A leucine flanked by proline and glycine, in a loop that runs on into an aspartate, marks this site on the bacterial ferrous iron transporter FeoA-like domain-containing protein. The binder is an antibody Fv, with its heavy and light chains each numbered sequentially. All structures and binding outcomes here are computed, and none is measured at the bench.

Target sequence: MTLADLKVGNRARIVELAGEDETVERLMEMGLTEGTEFSLVRFAPLGDPLEIKTRGYHLSLRKADAANIKVEPING

Starting Fv: VH: QITLKESGPTLVKPTQTLTLTCTFSGFSLTSSEIGVSWIRQPPGKALEWLALIWGDDDKANNPSLKSRLTVTKDTSKNQVVLTMTNMDPVDTATYYCARTEKEIGFTYWGQGTLVTVSS VL: DIQMTQSPSSLSTSVGDRVTITCRASQGIDIELAWYQQKPGKAPKLLIYEASKLHSGVASRFSGSGSGTDFTFTISSLQPEDVATYFCQQRAGNAITFGQGTKLEIK

Structure prediction before any mutation:
């Protein structure tokens, strides 16, 4: 499943970054690397972009970029 | 053919509650991908988004107005209702409802209704 | 809230001319921007979404470009029916916000 498949309040861990090398590099520079844990905080009113919280800060992602981030849920 | 039409009072006194109804046809408000938004435009000024309700009843409000706004729908009547409390002369505007398509925008608009707030 | 600033506030030009309108966001919004046309006394009409995607049924003379904070809307060859006010709109923030508009007139 990808980050784009999550719902608000879901927590997850990044397992893989997909896509073109430039996209992967940009995502990694934002701190989105394998093993990173995060929570989905909100979707913008029209459903794109989305916002996650990780390492104490908030990060906005386009849904297209989130679809390149493979994740595993963190069950509570 | 998709149409939307706003209805309600055109004159409201300060502190009163405004209730506007959007009646639409040509689509059903049942999908998480389709919603109805309320947007207003003060005379000669920029548009201001107020509220949105999706077909699955998910909602979003402009944070600056959140405490004043309630949006509801009646799917069987093809209606969306906006309630805005504590009206003030600065709230004088043309009020629109618009069919909202997820990840696209405000794709079909009603003709708008002018609401004047005056003592 | 993310503020949208349009330039110019108005312009007057001739049929057949190329028209360029710009919009600047107060913070990065990637490509989360749309353009609307509003004719006098009418509701807005969606022209472009995601900075550059033409909405269904919109004439090909309309185009958009940009990302981040700076966006451009272009009419390649102005037609008489294009007299209107044009607005940008961002969808990245907690509130959807619009630019103040650019009034386009024909000389």
């Amino acid at each position: 499943m990808t980050l784009a498949d999550l719902k608000v309040g879901n927590r997850a861990r990044i397992v893989e970054l997909a896509g073109e090398d430039e996209t992967v590099e940009r995502l990694m520079e934002m701190g989105l690397t394998e093993g990173t844990e995060f929570s989905l905080v909100r979707f913008a009113p029209l459903g794109d972009p989305l916002e996650i919280k990780t390492r104490g800060y908030h990060l906005s992602l386009r849904k297209a970029d989130a679809a390149n981030i493979k994740v595993e849920p963190i069950n509570g | 053919q998709i149409t939307l039409k706003e209805s309600g009072p055109t004159l409201v006194k300060p502190t009163q509650t405004l209730t506007l109804t959007c009646t639409f046809s040509g689509f059903s408000l049942t999908s998480s991908e389709i919603g109805v938004s309320w947007i207003r435009q003060p005379p000669g000024k920029a548009l201001e988004w107020l509220a949105l309700i999706w077909g699955d009843d998910d909602k979003a409000n402009n944070p600056s107005l959140k405490s004043r706004l309630t949006v509801t729908k009646d799917t069987s009547k093809n209606q969306v209702v906006l309630t805005m409390t504590n009206m003030d002369p600065v709230d004088t505007a043309t009020y629109y409802c618009a069919r909202t398509e997820k990840e696209i925008g405000f794709t079909y608009w009603g003709q708008g209704t002018l609401v004047t707030v005056s003592s | 809230d993310i503020q949208m600033t349009q330039s110019p506030s108005s312009l007057s030009t001739s049929v057949g001319d190329r028209v360029t309108i710009t919009c600047r966001a107060s913070q990065g919004i990637d490509i989360e921007l749309a353009w609307y046309q509003q004719k006098p006394g009418k509701a807005p009409k969606l022209l472009i979404y995601e900075a550059s995607k033409l909405h269904s049924g919109v004439a090909s003379r309309f185009s958009g470009s940009g990302s981040g904070t700076d966006f451009t809307f272009t009419i390649s060859s102005l037609q008489p029916e294009d007299v209107a006010t044009y607005f940008c709109q961002q969808r990245a923030g907690n509130a959807i916000t619009f630019g103040q508009g650019t009034k386009l007139e024909i000389k």

At the start, heavy Trp49, heavy Ala60 and light Ile96 surround target Pro45, while heavy Trp54, light Arg91 and light Ile96 meet target Leu46. Target Asp48 pairs with light Arg91 but also lies near light Glu32 and Glu50. This design is the current lead until a variant improves on it.

Trial 1, heavy p.Glu103Val / light p.Gly93Glu, is predicted to diminish binding. In CDR-H3, heavy Glu103 makes a main-chain hydrogen bond with target Leu46 and a salt bridge with target Lys63. In CDR-L3, light Gly93 grazes target Arg42, Ala44 and Pro45. The variant has no reliable pose, and the cost could come from either mutation.

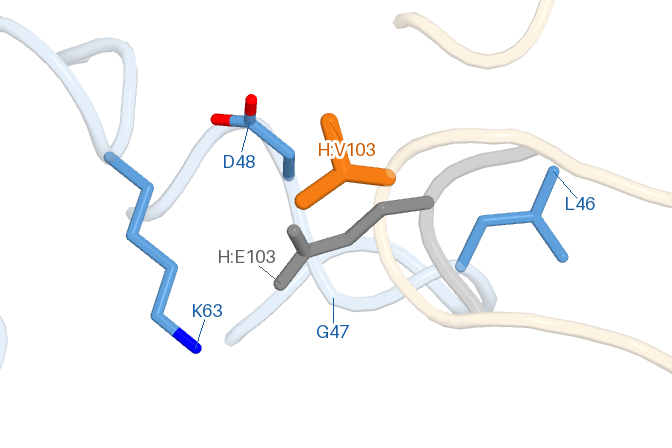
Heavy p.Glu103Val beside target Leu46, Gly47, Asp48 and Lys63, with the old side chain gray, the new one orange and target residues blue. The close-ups each come from a single predicted structure, whose polar contacts are dashed; the text counts only contacts that most of the models share.

Trial 2, light p.Ile31Pro / p.Ala92Asp, gives a far poorer predicted binder. Light Ile31 in CDR-L1 rests against target Arg62, and light Ala92 touches target Pro49 while its backbone hydrogen-bonds to target Arg42. The new contacts are uncertain, but proline may distort its loop, or aspartate may suit a nonpolar contact badly.

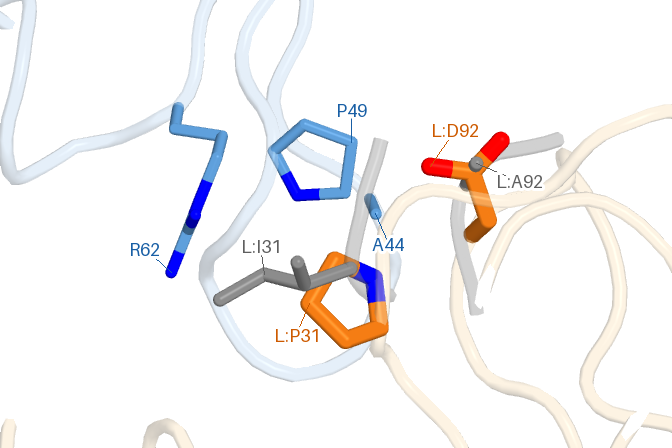
Light p.Ile31Pro / p.Ala92Asp with target Ala44, Pro49 and Arg62.

In trial 3, heavy p.Phe106Tyr is predicted to bind much worse. This CDR-H3 phenylalanine only brushes target Leu46, and the variant cannot be placed with confidence, so the contacts do not explain the loss. Perhaps the added hydroxyl disturbs packing within the antibody.

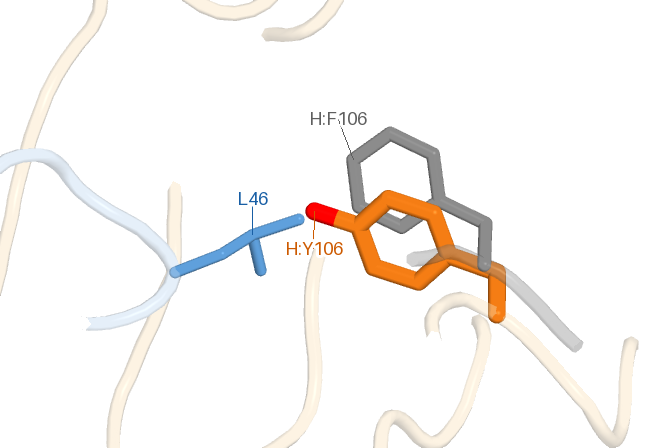
Heavy p.Phe106Tyr near target Leu46.

Trial 4, heavy p.Glu103Gly, is predicted to diminish binding sharply. Glycine cannot lie against target Asp48 or reach target Lys63 as glutamate does, and no dependable complex emerges. Its flexibility may also loosen the backbone that bonds to target Leu46.

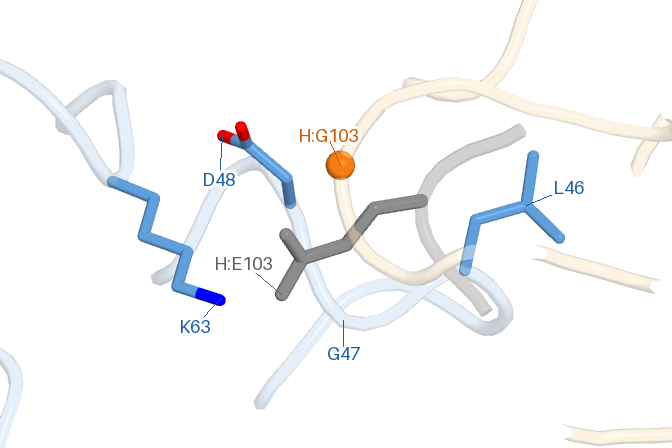
Heavy p.Glu103Gly with target Leu46, Gly47, Asp48 and Lys63.

With heavy p.Lys102Val, trial 5 is a much poorer predicted binder. The lysine, in CDR-H3, lies over target Gly47, whereas the valine's placement is unresolved. A short, branched side chain may cover this stretch less well or reshape the antibody loop.

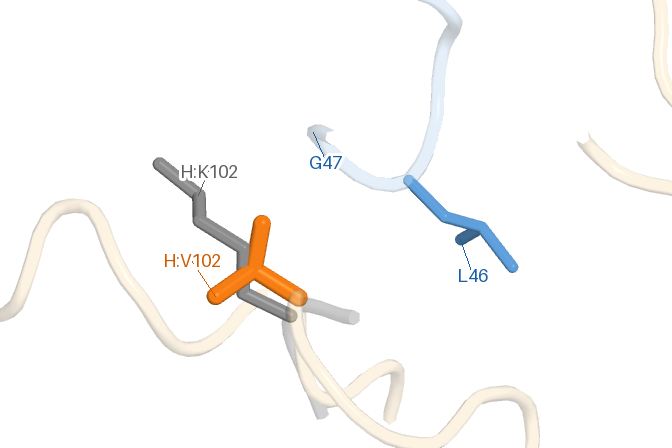
Heavy p.Lys102Val, laid onto the earlier design's pose, with target Leu46 and Gly47.

Trial 6, light p.Glu50Lys, is predicted to bind far worse. The CDR-L2 glutamate sits near the like charge of target Asp48, so a reversal looks favorable on paper. Yet the variant finds no trustworthy pose, a result the contacts leave unexplained.

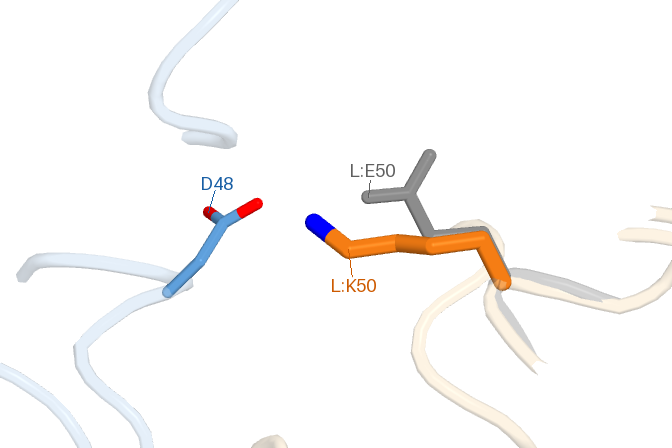
Light p.Glu50Lys, superposed on the earlier pose, near target Asp48.

Trial 7 combines heavy p.Phe106Lys / light p.Ile31Trp / light p.Arg91Trp / light p.Asn94Tyr and is predicted to diminish binding greatly. It gives up light Arg91's salt bridge to target Asp48 and light Asn94's hydrogen bond to target Arg42, both from CDR-L3. Added bulk or a charge near target Leu46 might also hurt, but there is no firm structure to judge from.

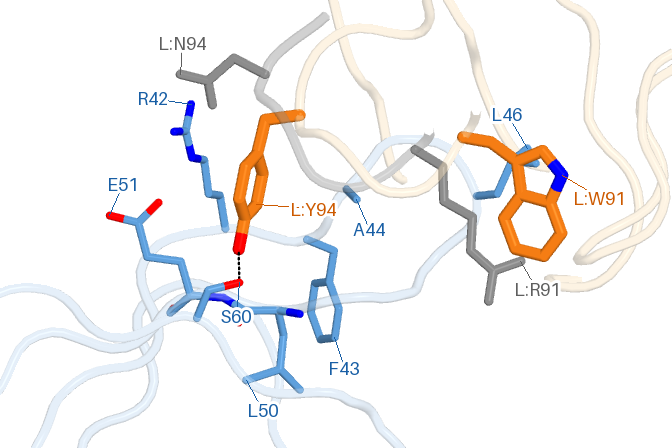
Light p.Arg91Trp / p.Asn94Tyr amid target residues including Arg42, Phe43, Ala44 and Leu46.

Trial 8, heavy p.Ala60Phe, is predicted to boost binding. Both side chains contact target Pro45 from CDR-H2, but the aromatic ring probably covers the proline more fully. Heavy Leu52 now meets that proline too, and heavy Trp54 hydrogen-bonds to its backbone, while light Arg91 loses its bond to the backbone of target Asp48. This variant becomes the current lead.

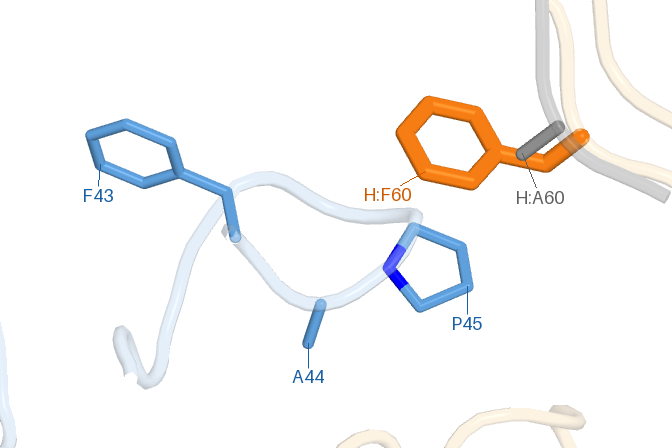
Heavy p.Ala60Phe with target Phe43, Ala44 and Pro45.

Trial 9, heavy p.Lys102Ser / light p.Arg91Met, yields a far poorer predicted binder. Serine offers less surface to target Gly47, and methionine cannot keep the salt bridge to target Asp48. Either may matter, though the binding mode is too uncertain to tell.

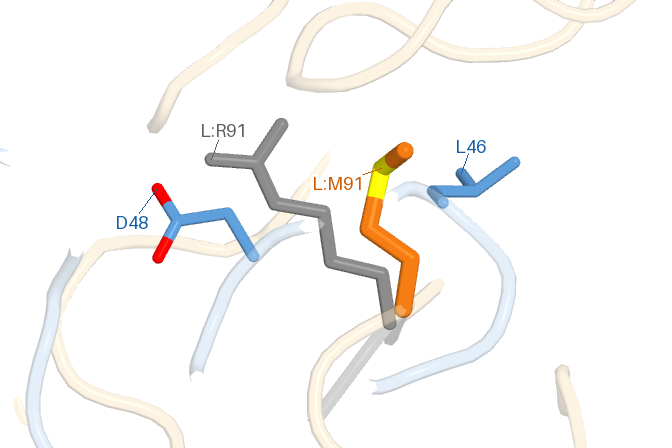
Light p.Arg91Met, overlaid on the earlier pose, with target Leu46 and Asp48.

In trial 10, heavy p.Lys102Phe / heavy p.Gly105Ser / light p.Gly93Trp / light p.Ile96Phe is predicted to bind much worse. In the current lead, heavy Gly105 skims target Leu46, and light Ile96 fits against target Pro45 and Leu46. Every replacement adds bulk around the target loop, so crowding is plausible, although no reliable pose confirms it.

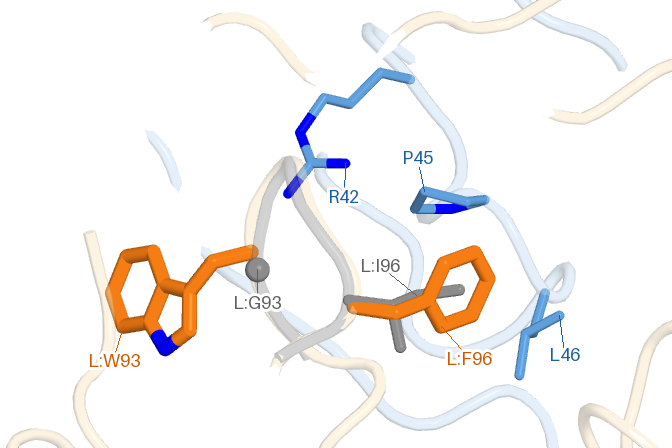
Light p.Gly93Trp / p.Ile96Phe, laid onto the earlier pose, with target Arg42, Pro45 and Leu46.

Trial 11, heavy p.Glu103Tyr / light p.Leu33Val / light p.Arg91Ser / light p.Ala92Gly, is predicted to leave binding about unchanged. The salt bridges to target Lys63 and Asp48 go, as does a like charge near the latter. Heavy Tyr103 keeps the main-chain bond to target Leu46 and spreads over target Gly47, Asp48 and Lys63. Light Ser91 still meets target Leu46, light Gly92 scarcely reaches target Pro49, and light position 33 remains without lasting contact. Gains and losses may cancel, and the current lead stays.

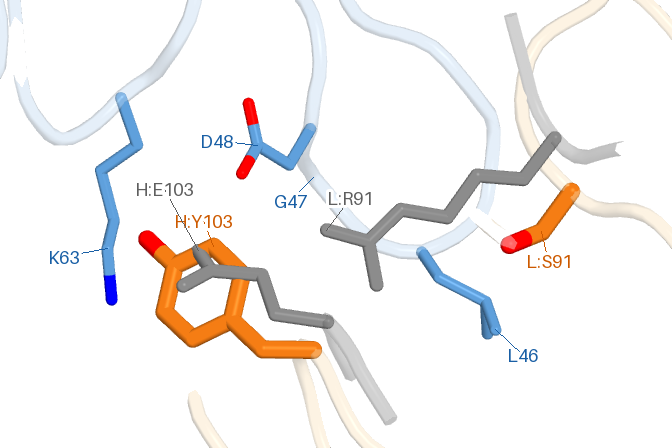
Heavy p.Glu103Tyr / light p.Arg91Ser with target Leu46, Gly47, Asp48 and Lys63.

Trial 12, heavy p.Glu103Ile / light p.Glu32Ser, gives a better predicted binder. Both glutamates lie close to target Asp48, so relief of repulsion is a likely reason. Heavy Ile103 forfeits the bridge to target Lys63 but keeps the main-chain bond and rests on the aspartate, which light Ser32 hardly reaches. Light Arg91 regains its bond to that residue's backbone. Both mutations enter the current lead.

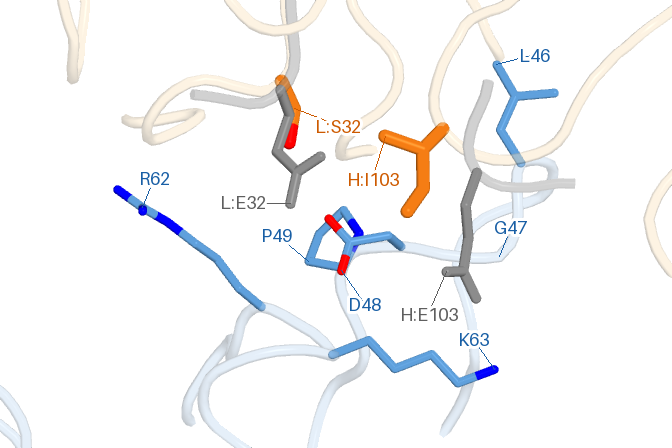
Heavy p.Glu103Ile / light p.Glu32Ser with target Leu46 through Pro49, Arg62 and Lys63.

Trial 13, heavy p.Phe60Leu / light p.Asn94Arg, is predicted to bind worse. Leucine still touches target Pro45, but heavy Leu52's contact and heavy Trp54's hydrogen bond there disappear. Light Arg94 trades a hydrogen bond with target Arg42 for a close like charge. Looser packing, repulsion or both could be responsible.

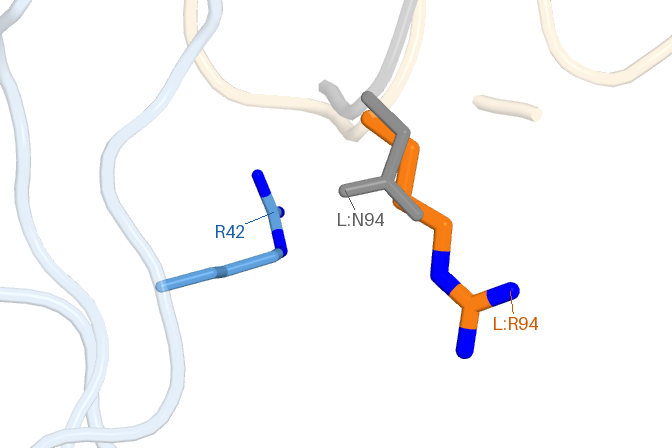
Light p.Asn94Arg beside target Arg42.

For trial 14, heavy p.Phe60Pro / heavy p.Gly105Lys / light p.Arg91Tyr / light p.Gly93Asn is predicted to diminish binding steeply. The phenyl ring on target Pro45 and the charge paired with target Asp48 are removed, while glycines bordering the target loop gain side chains. Without a credible pose, the cause remains open.

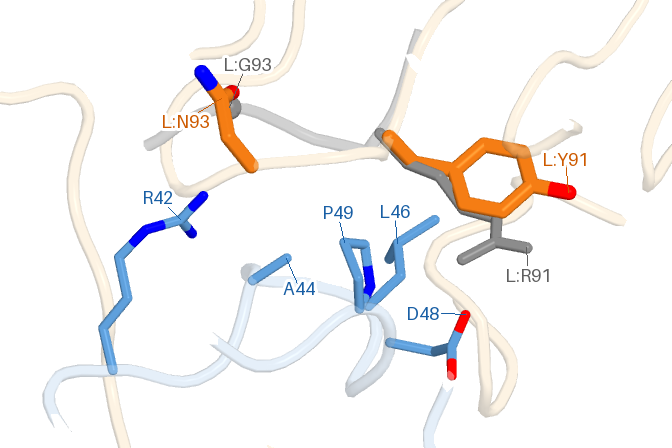
Light p.Arg91Tyr / p.Gly93Asn, superposed on the earlier pose, with target Arg42, Ala44, Leu46, Asp48 and Pro49.

Trial 15, heavy p.Trp54Tyr / light p.Ser32Tyr / light p.Arg91Ser / light p.Asn94Thr, is predicted to bind better. Light Tyr32 hydrogen-bonds to target Asp48 and lies against it and target Pro49, perhaps making up for the polar contacts lost with light Arg91. Light Ser91 still touches target Leu46, while heavy Tyr54 leaves it but keeps the bond to target Pro45. Light Thr94 only grazes target Arg42, and light Ile31 comes away from target Arg62. All four mutations join the current lead, their separate contributions unknown.

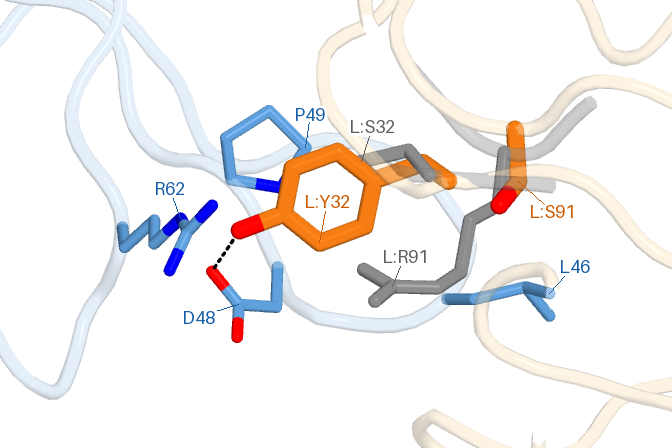
Light p.Ser32Tyr / p.Arg91Ser with target Leu46, Asp48, Pro49 and Arg62.

Trial 16, light p.Asp30Glu / p.Tyr32Glu / p.Gly93Ile / p.Thr94Glu, is a far poorer predicted binder. Light Glu32 and Glu94 form salt bridges with target Arg62 and Arg42 respectively, while light Glu30 loses the bridge to target Arg62 and light Ile93 stays marginal. The new pairs may not offset replacing tyrosine's hydrogen bond to target Asp48 with a repelling charge.

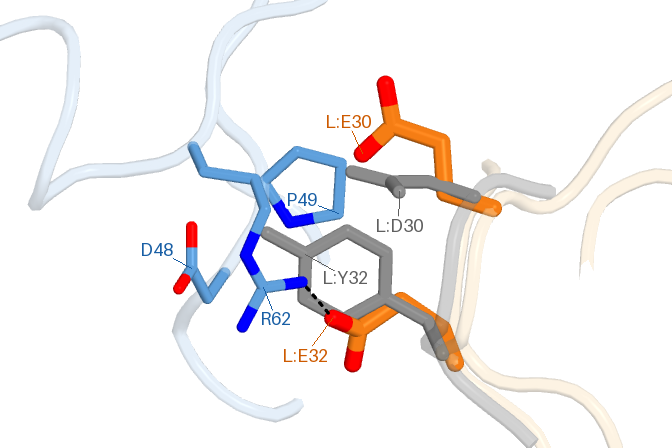
Light p.Asp30Glu / p.Tyr32Glu with target Asp48, Pro49 and Arg62.

In trial 17, heavy p.Lys102Ile / light p.Tyr32Ser / light p.Ala92Tyr / light p.Ile96Ala is predicted to bind far worse. Heavy Ile102 retains target Gly47 but loses Leu46, light Ser32 merely skims target Asp48 and Pro49, and light Ala96 falls short of target Pro45 and Leu46. Light Tyr92 meets target Pro49 as alanine does. Thinner packing around the loop probably accounts for the drop.

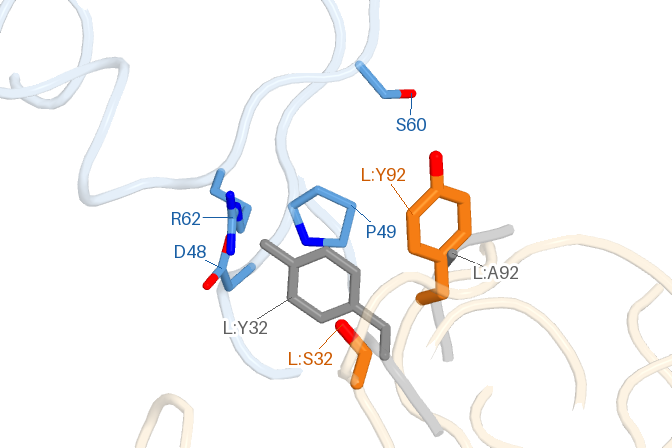
Light p.Tyr32Ser / p.Ala92Tyr with target Asp48, Pro49, Ser60 and Arg62.

Trial 18, heavy p.Gly105Gln, is predicted to diminish binding severely. The glycine's faint contact with target Leu46 says little, and the variant's pose is unresolved. CDR-H3 may lack room for a side chain here or need glycine's backbone freedom.

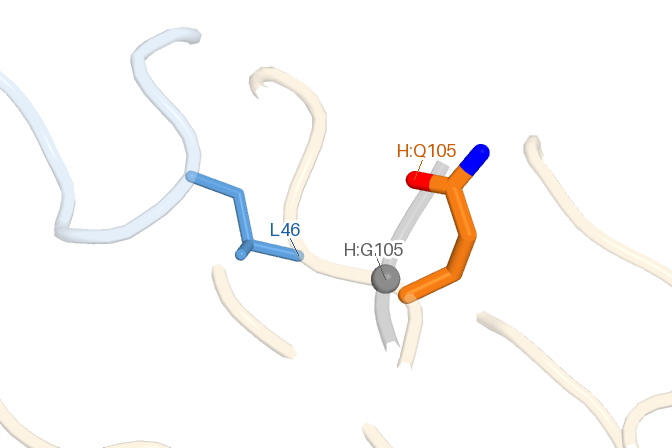
Heavy p.Gly105Gln, overlaid on the earlier pose, near target Leu46.

The best design overall comes from trial 15 and carries heavy p.Trp54Tyr / p.Ala60Phe / p.Glu103Ile with light p.Glu32Tyr / p.Arg91Ser / p.Asn94Thr. It is predicted to bind far better than the start, with moderate confidence in the modelled interface.

Final Fv: VH: QITLKESGPTLVKPTQTLTLTCTFSGFSLTSSEIGVSWIRQPPGKALEWLALIYGDDDKFNNPSLKSRLTVTKDTSKNQVVLTMTNMDPVDTATYYCARTEKIIGFTYWGQGTLVTVSS VL: DIQMTQSPSSLSTSVGDRVTITCRASQGIDIYLAWYQQKPGKAPKLLIYEASKLHSGVASRFSGSGSGTDFTFTISSLQPEDVATYFCQQSAGTAITFGQGTKLEIK

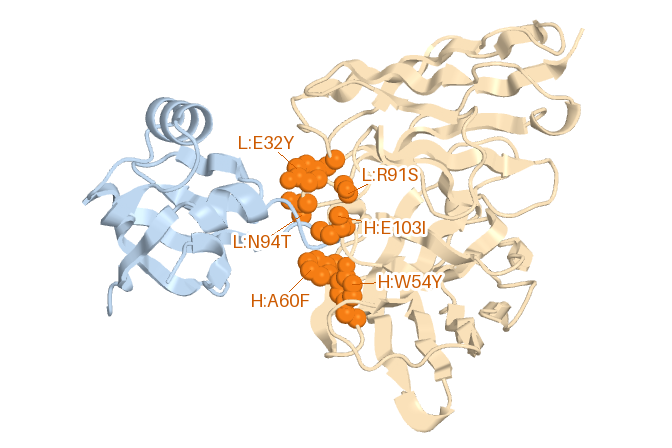
The whole final complex, target pale blue and binder pale orange, with side chains that differ from the start as orange spheres.

The predictions favor a binder that encloses the target loop from Pro45 to Pro49. Target Pro45 suits aromatic and aliphatic neighbors: heavy Trp49, Leu52 and Phe60, and light Ile96, with heavy Tyr54 bonding to its backbone. Only heavy Phe60 shows a predicted gain on its own. Target Leu46 is met by the long heavy Lys102, light Ser91 and light Ile96, and by the main chain of heavy Ile103. Target Asp48 is best served by uncharged partners, a nonpolar side chain at heavy 103 and a hydrogen-bonding aromatic at light 32, while light Asp30 supplies an acid for target Arg62.

The predictions disfavor glycine at heavy 103, valine at heavy 102, tyrosine at heavy 106, enlarging heavy Gly105 and reversing the charge of light Glu50. On the weaker evidence of combined mutations, they also argue against an acid at light 32, arginine at light 94, and replacing light Gly93 or Ile96.